# Designing a minibinder against NusB

The target is the transcription antitermination protein NusB from Piscirickettsiaceae.

Target sequence: MNLSDFKPGEGTEVPEEEKSVSVRTQTRRVALQALYQWQVNHSETVDIIKQFSEEGRLVDTDVALFQEIVNEVANHAADLDELYAPFLDRAVARIDPVEKNIMRMGVFELQNKLEIPYRVVINESVELAKRFGAEDSHKYINGILDKAAEGLRSLEKTQTD

Starting binder: MLTPAERARRIEEEIQAILRSPANDEEAVRYVIKLYDEYYEEEGDVDPQLAKLLIRALKRAEQ

Backbone model:
Amino acid sequence: MNLSDFKPGEGTEVPEEEKSVSVRTQTRRVALQALYQWQVNHSETVDIIKQFSEEGRLVDTDVALFQEIVNEVANHAADLDELYAPFLDRAVARIDPVEKNIMRMGVFELQNKLEIPYRVVINESVELAKRFGAEDSHKYINGILDKAAEGLRSLEKTQTD
Amino acid sequence: MLTPAERARRIEEEIQAILRSPANDEEAVRYVIKLYDEYYEEEGDVDPQLAKLLIRALKRAEQ
């Protein structure tokens, strides 16, 4: 399944696990869907955000956080790619859009959301990969973001553990 | 026995005491991070006042 086939707004039916996830986790899931549309459809983020709002897809989310993630990741994608690219085993261009946007979101949060523990950022990124990504991509993403966190969260990841 | 609000308040007081100390800033910041992470792992969410203290501690250590 890829994100382009996932249109939750059509039936308004929700996954059974919706009530067991935090607002931030749900916000990340919806933001990834928006970023996938942005990347594959070449749409403006303002239009995608408006569409998601009108379709009721932001109801159980932190809307301000959603807008921040979508706008900041889309507007700074190349800069964010530089934060994880050194740790890839291949060129960024060879990474599928789903995994690429998961890593972009991950390094964005590692860099800019210091109030979220780095382990939580990585775990939520891994959960996105399990839910939306290719088989076993979550292991790859875990390793990449853990290395990126050494630079982005150095005090949290001190050698004194 | 402690409610989430009571736990947050106690952790806040401990962090504030640490931040008032003139001791080693890096070691103090690591301990602030530890206390903050313990709250976050137990409650599953951000406490705004604890987050402000964490950010203040991190910025001080990066000077």

All structures and binding outcomes here come from computed predictions, not measurements.

## Candidate 1

With R to N at position 30, Y to M at 36 and D to A at 45, predicted binding deteriorates. In helix 2, R30 rests against target T158, while Y36 packs on target E115 and hydrogen-bonds to its backbone. Loop residue D45 has no steady partner. The variant cannot be placed reliably; losing the tyrosine hydroxyl is one possible cause.

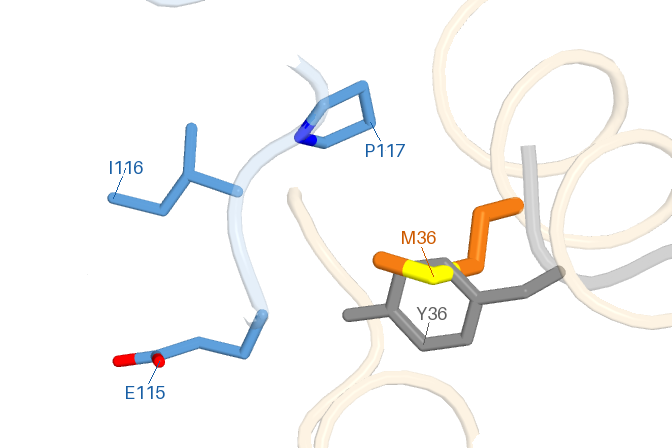
Y to M at position 36 near target E115, I116 and P117, with the old side chain gray, the new one orange and target residues blue. Each close-up shows one of several predicted models, with close polar atoms joined by dashes; some don't hold up in repeat predictions, and the text doesn't count them.

## Candidate 2

If the binder takes K to R at position 59, the complex is expected to form about as readily. Neither side chain holds a target contact from this spot in helix 3. The salt bridge from binder E41 to target R119 disappears, but the baseline stays.

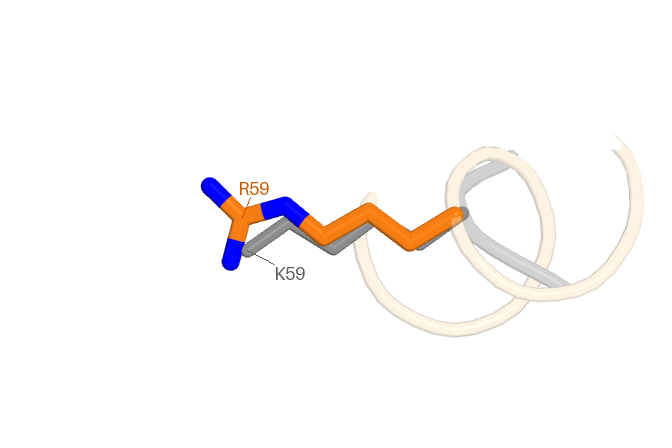
K to R at position 59, with no target residue close enough to draw.

## Candidate 3

With E to D at position 26, Y to L at 36 and D to Y at 45, modelled binding appears diminished, with no trustworthy pose. Aspartate may be too short to reach target L155 as E26 does, and leucine cannot make Y36's hydrogen bond. The effects can't be separated.

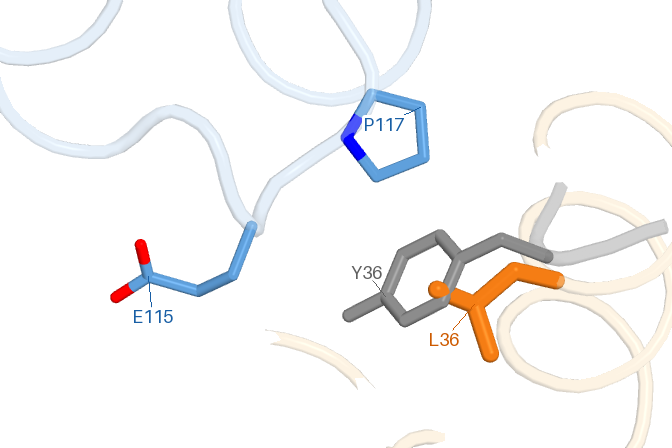
Y to L at position 36, overlaid on the earlier pose near target E115 and P117.

## Candidate 4

Swap R to L at position 30, L to V at 58 and K to R at 59, and the model reckons the binder far stronger. R30 contacts only target T158, whereas L30 nestles against L155, T158 and Q159, plausibly a better home for a compact hydrophobic group. V58 just grazes target L114, which R59 now packs against.

The swap at 59 made little difference alone, so L30 is a tempting explanation, but it isn't isolated. All three carry forward as the new baseline.

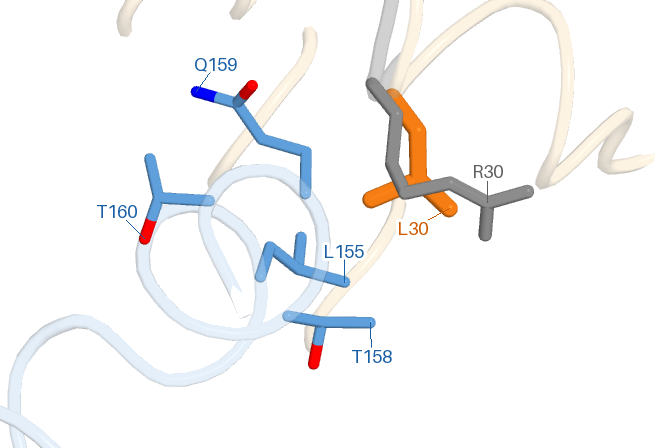
R to L at position 30 beside target L155, T158, Q159 and T160.

## Candidate 5

For D to R at position 37, E to D at 41 and E to I at 42, all in helix 2, predicted binding deteriorates sharply and the pose becomes uncertain. D37 lies against target P117 and E156. Arginine would relieve the like-charge pairing with E156 but adds bulk, while shortening E41 may break its salt bridge to target R119. E42 has no steady contact.

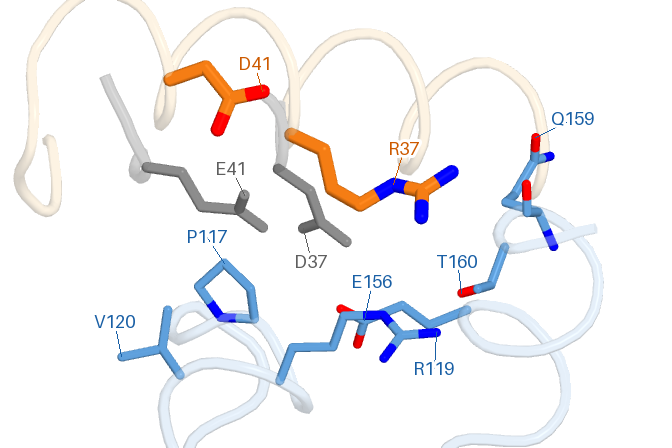
D to R at position 37 and E to D at 41, with target P117, R119, V120 and E156.

## Candidate 6

Given I to L at position 33, E to D at 43 and R to K at 59, the complex is expected to form far less readily. No dependable pose emerges. I33 fits against target E156 and Q159, and R59 against target L114, so even conservative swaps may spoil the packing. E43 has no stable partner.

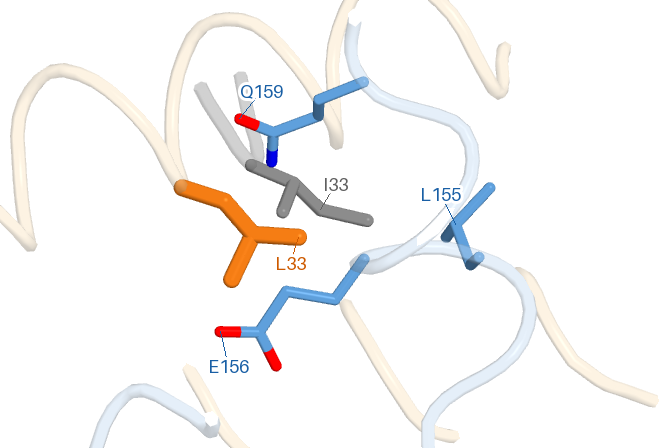
I to L at position 33 near target L155, E156 and Q159.

## Candidate 7

With Y to H at position 36 alone, predicted binding appears greatly diminished, and the binder has no clear placement. Histidine can hydrogen-bond, but it probably falls short of the target E115 backbone that tyrosine reaches.

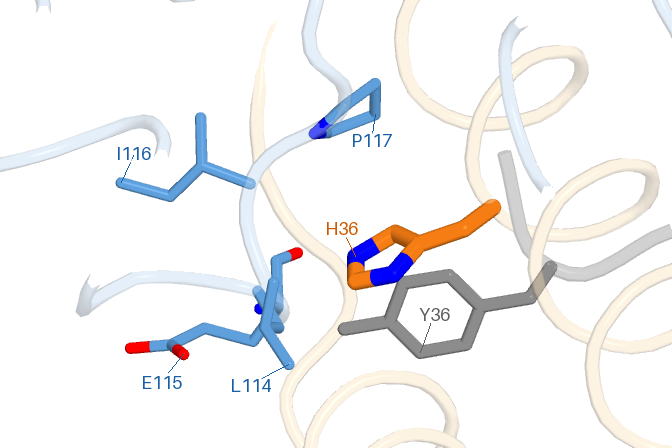
Y to H at position 36, overlaid on the earlier pose near target L114 to P117.

## Candidate 8

By the model's reckoning, R to Y at position 59 makes a much weaker binder, without a reliable pose. Arginine's flexible chain lies against target L114, and a rigid ring may not fit the same way.

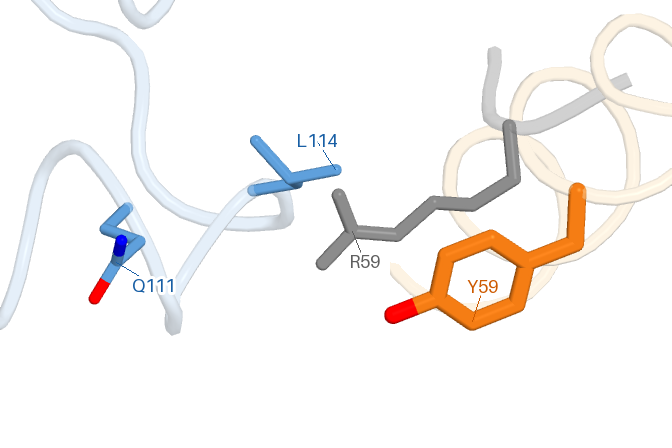
R to Y at position 59, overlaid on the earlier pose near target Q111 and L114.

## Candidate 9

For V to A at position 29, L to F at 30 and Y to W at 36, predicted binding falls steeply and the placement is unresolved. V29 only brushes target L155. The larger rings may crowd the sites that L30 and Y36 fill, and tryptophan lacks the hydroxyl.

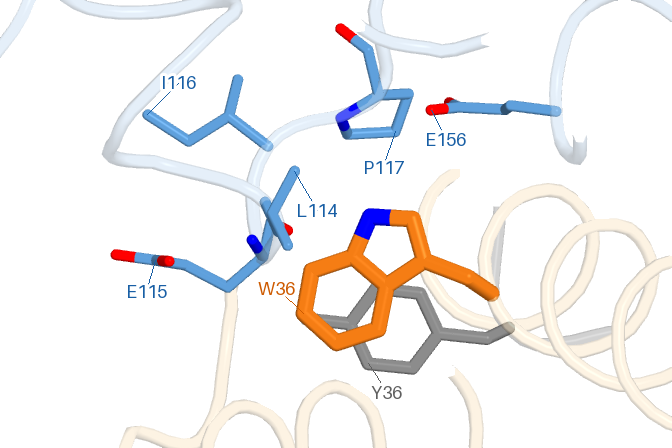
Y to W at position 36, overlaid on the earlier pose near target L114 to P117 and E156.

## Candidate 10

If the binder takes Y to K at position 36, the complex should form far less readily, according to the model, which finds no convincing pose. Lysine looks complementary to target E115, but tyrosine's hydrogen bond goes to the backbone. Opposite charge apparently can't replace that geometry and ring packing.

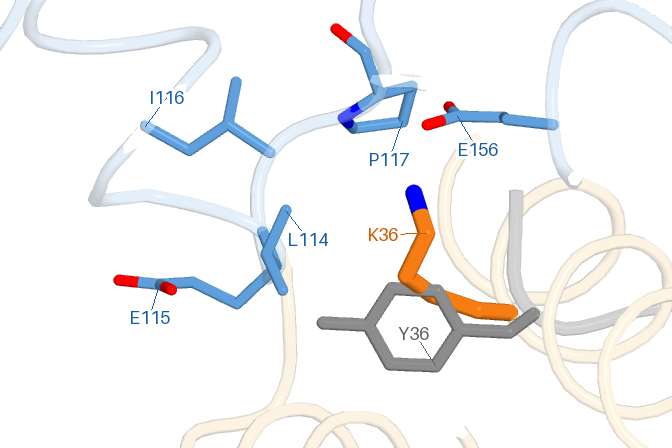
Y to K at position 36, overlaid on the earlier pose near target L114 to P117 and E156.

## Candidate 11

With E to F at position 43, modelled binding appears much reduced and the pose is uncertain. E43, in helix 2, has no lasting target contact, so the contacts don't explain this.

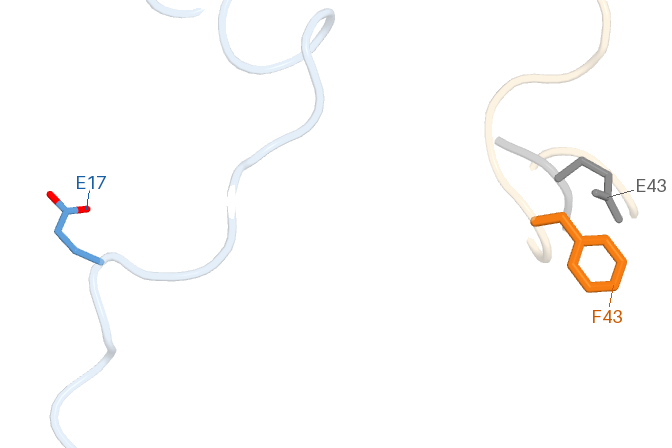
E to F at position 43 near target E17.

## Candidate 12

The model rates Y to L at position 40 far weaker than the baseline and cannot place it with confidence. From helix 2, Y40 covers target I116, P117 and V120 and hydrogen-bonds to target R24. Leucine keeps the hydrophobicity but gives up the broad ring and hydroxyl, which likely matter here.

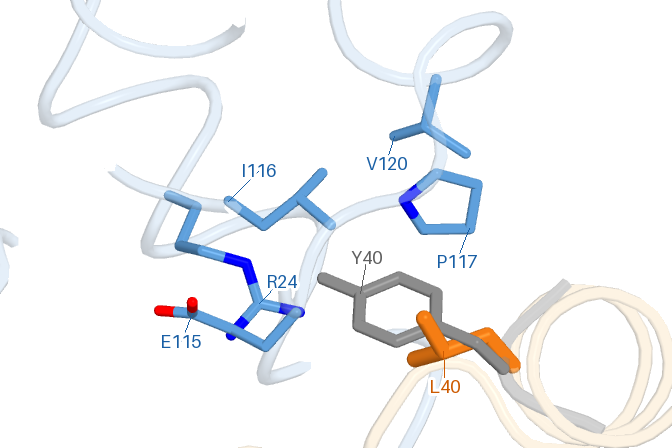
Y to L at position 40, overlaid on the earlier pose near target R24, I116, P117 and V120.

## Candidate 13

For D to Q at position 37, V to I at 58 and R to K at 59, predicted binding deteriorates. Q37 removes the like-charge pairing and hydrogen-bonds to target E156 and the L114 backbone. I58 skims target L114, and K59 loses hold of it.

The pose also shifts, costing binder Y36 its hydrogen bond, Y40 its contact with target P117, and A51 its contact with target E115. The new bonds apparently don't make up for those losses.

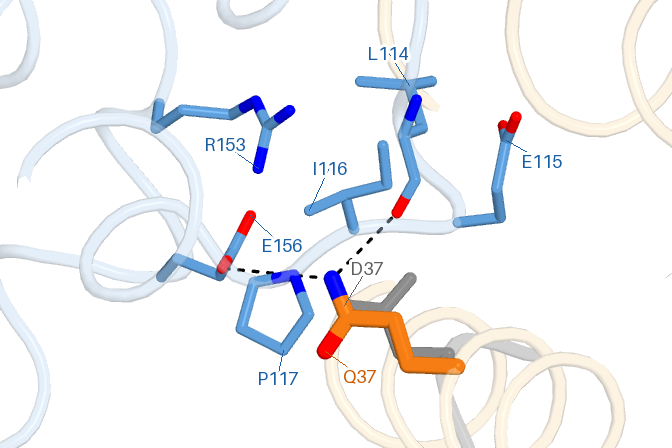
D to Q at position 37, with the old binder overlaid on the new pose near target L114 to P117, R153 and E156.

## Candidate 14

With L to M at position 54, the complex is expected to form less readily. In helix 3, L54 grazes target L114, and methionine grazes E115 too. Binder V46 gains packing on target E115 while D37 loses it on target E156, hinting at a small rearrangement.

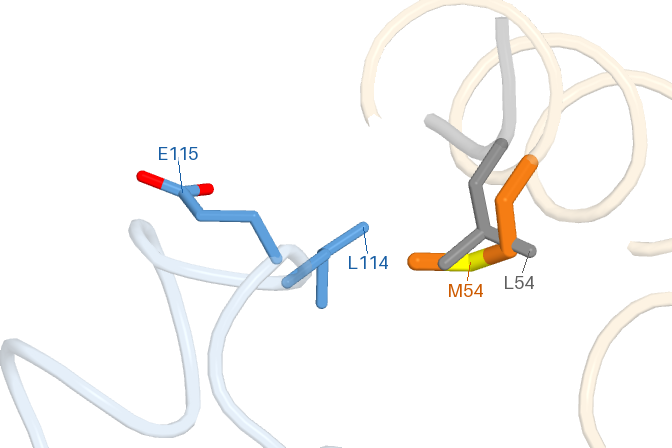
L to M at position 54 beside target L114 and E115.

## Candidate 15

With L to I at position 30, G to D at 44 and A to R at 51, predicted binding appears greatly diminished, with no settled pose. Isoleucine reshapes the contact around target L155. Aspartate may strain the loop where G44's backbone bonds to target R24, and arginine may not fit where A51 meets target E115. Any could be responsible.

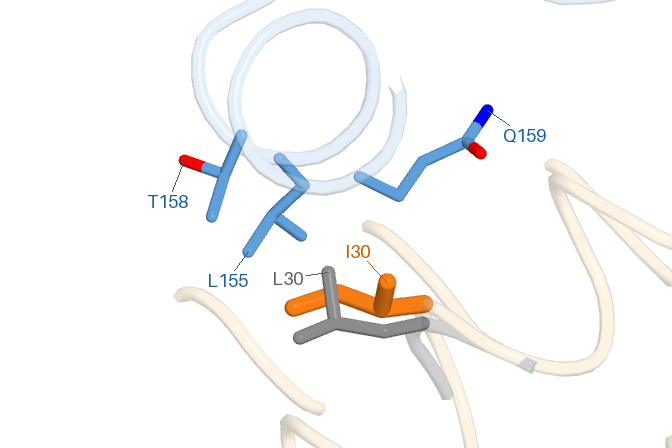
L to I at position 30, overlaid on the earlier pose near target L155, T158 and Q159.

## Candidate 16

By the model's reckoning, E to I at position 42 alone gives a far weaker binder. Neither residue contacts the target steadily, but binder D37 trades its packing on target P117 and E156 for a salt bridge to R119. The effect seems indirect, and this swap may also have hurt candidate 5.

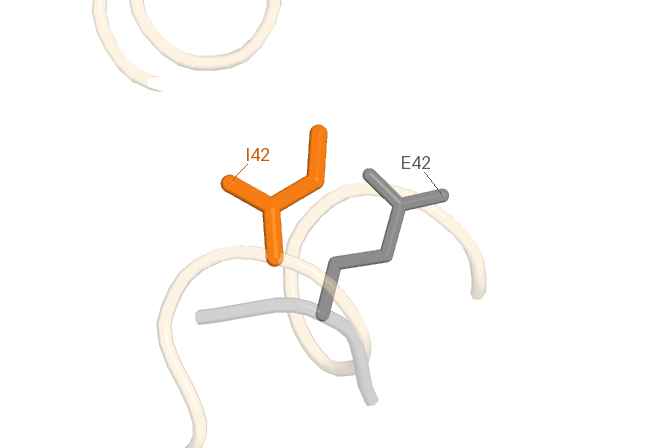
E to I at position 42, with no target residue near enough to show.

## Candidate 17

For K to L at position 34, Y to W at 40 and I to L at 55, predicted binding drops sharply, leaving no credible pose. K34 contacts target Q159, and I55 packs on target L114 and E115. Tryptophan may not reproduce Y40's fit or its bond to target R24, though all three swaps alter contacts.

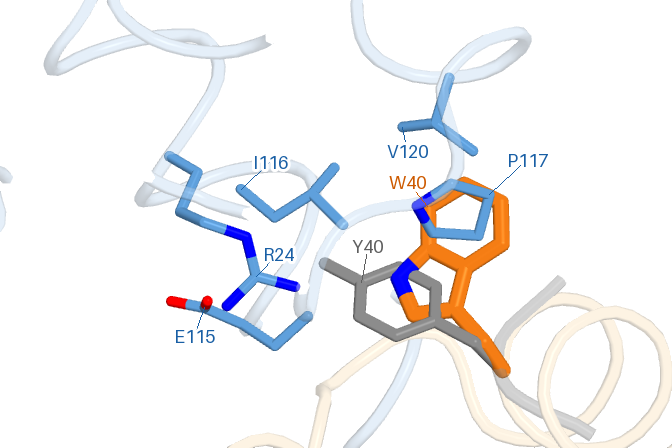
Y to W at position 40, overlaid on the earlier pose near target R24, I116, P117 and V120.

## Candidate 18

If the binder takes L to Y at position 54, the complex is expected to form far more readily, and this becomes the baseline. Tyrosine only brushes target L114 and E115, as methionine did, so the contacts don't explain the gain. The ring might steady the binder's own helices, but that is a guess.

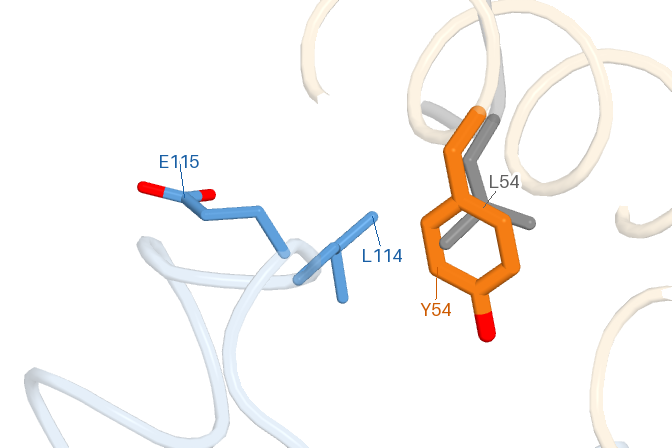
L to Y at position 54 beside target L114 and E115.

## What the target wants

The best design is candidate 18, predicted to bind far better than the start, with a confidently modelled interface. It carries R to L at position 30, L to Y at 54, L to V at 58 and K to R at 59.

Final binder: MLTPAERARRIEEEIQAILRSPANDEEAVLYVIKLYDEYYEEEGDVDPQLAKLYIRAVRRAEQ

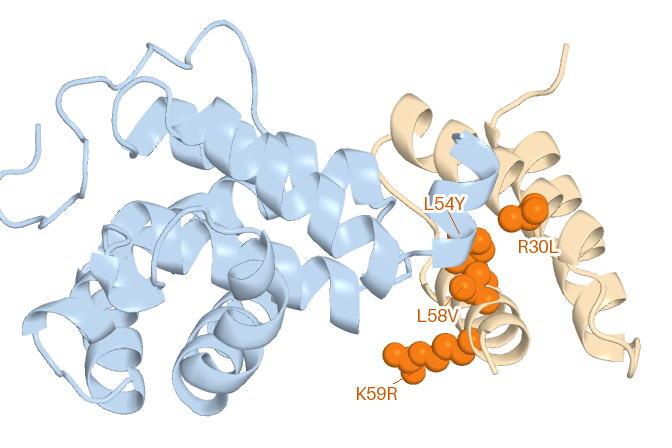
The final complex, with the target pale blue, the binder pale orange and side chains changed from the start as orange spheres.

The predictions favor two tyrosines along the target's L114 to P117 loop: binder Y36 bonding to the E115 backbone, and Y40 covering I116, P117 and V120 while bonding to R24. Every candidate replacing either is predicted to bind worse.

Against the target helix bearing L155 and Q159, they favor medium-sized hydrophobic residues, binder L30 and I33. On helix 3, they favor Y54 and retaining A51, I55 and R59 beside target L114 and E115, although several of these positions never change alone. The final model also pairs binder E41 with target R119, and binder D45 and the G44 backbone with target R24.

Avoid hydrophobic swaps at binder positions 42 and 43, even though they lack steady contacts, and be wary of fixing D37's apparent charge mismatch if it costs the tyrosines their contacts.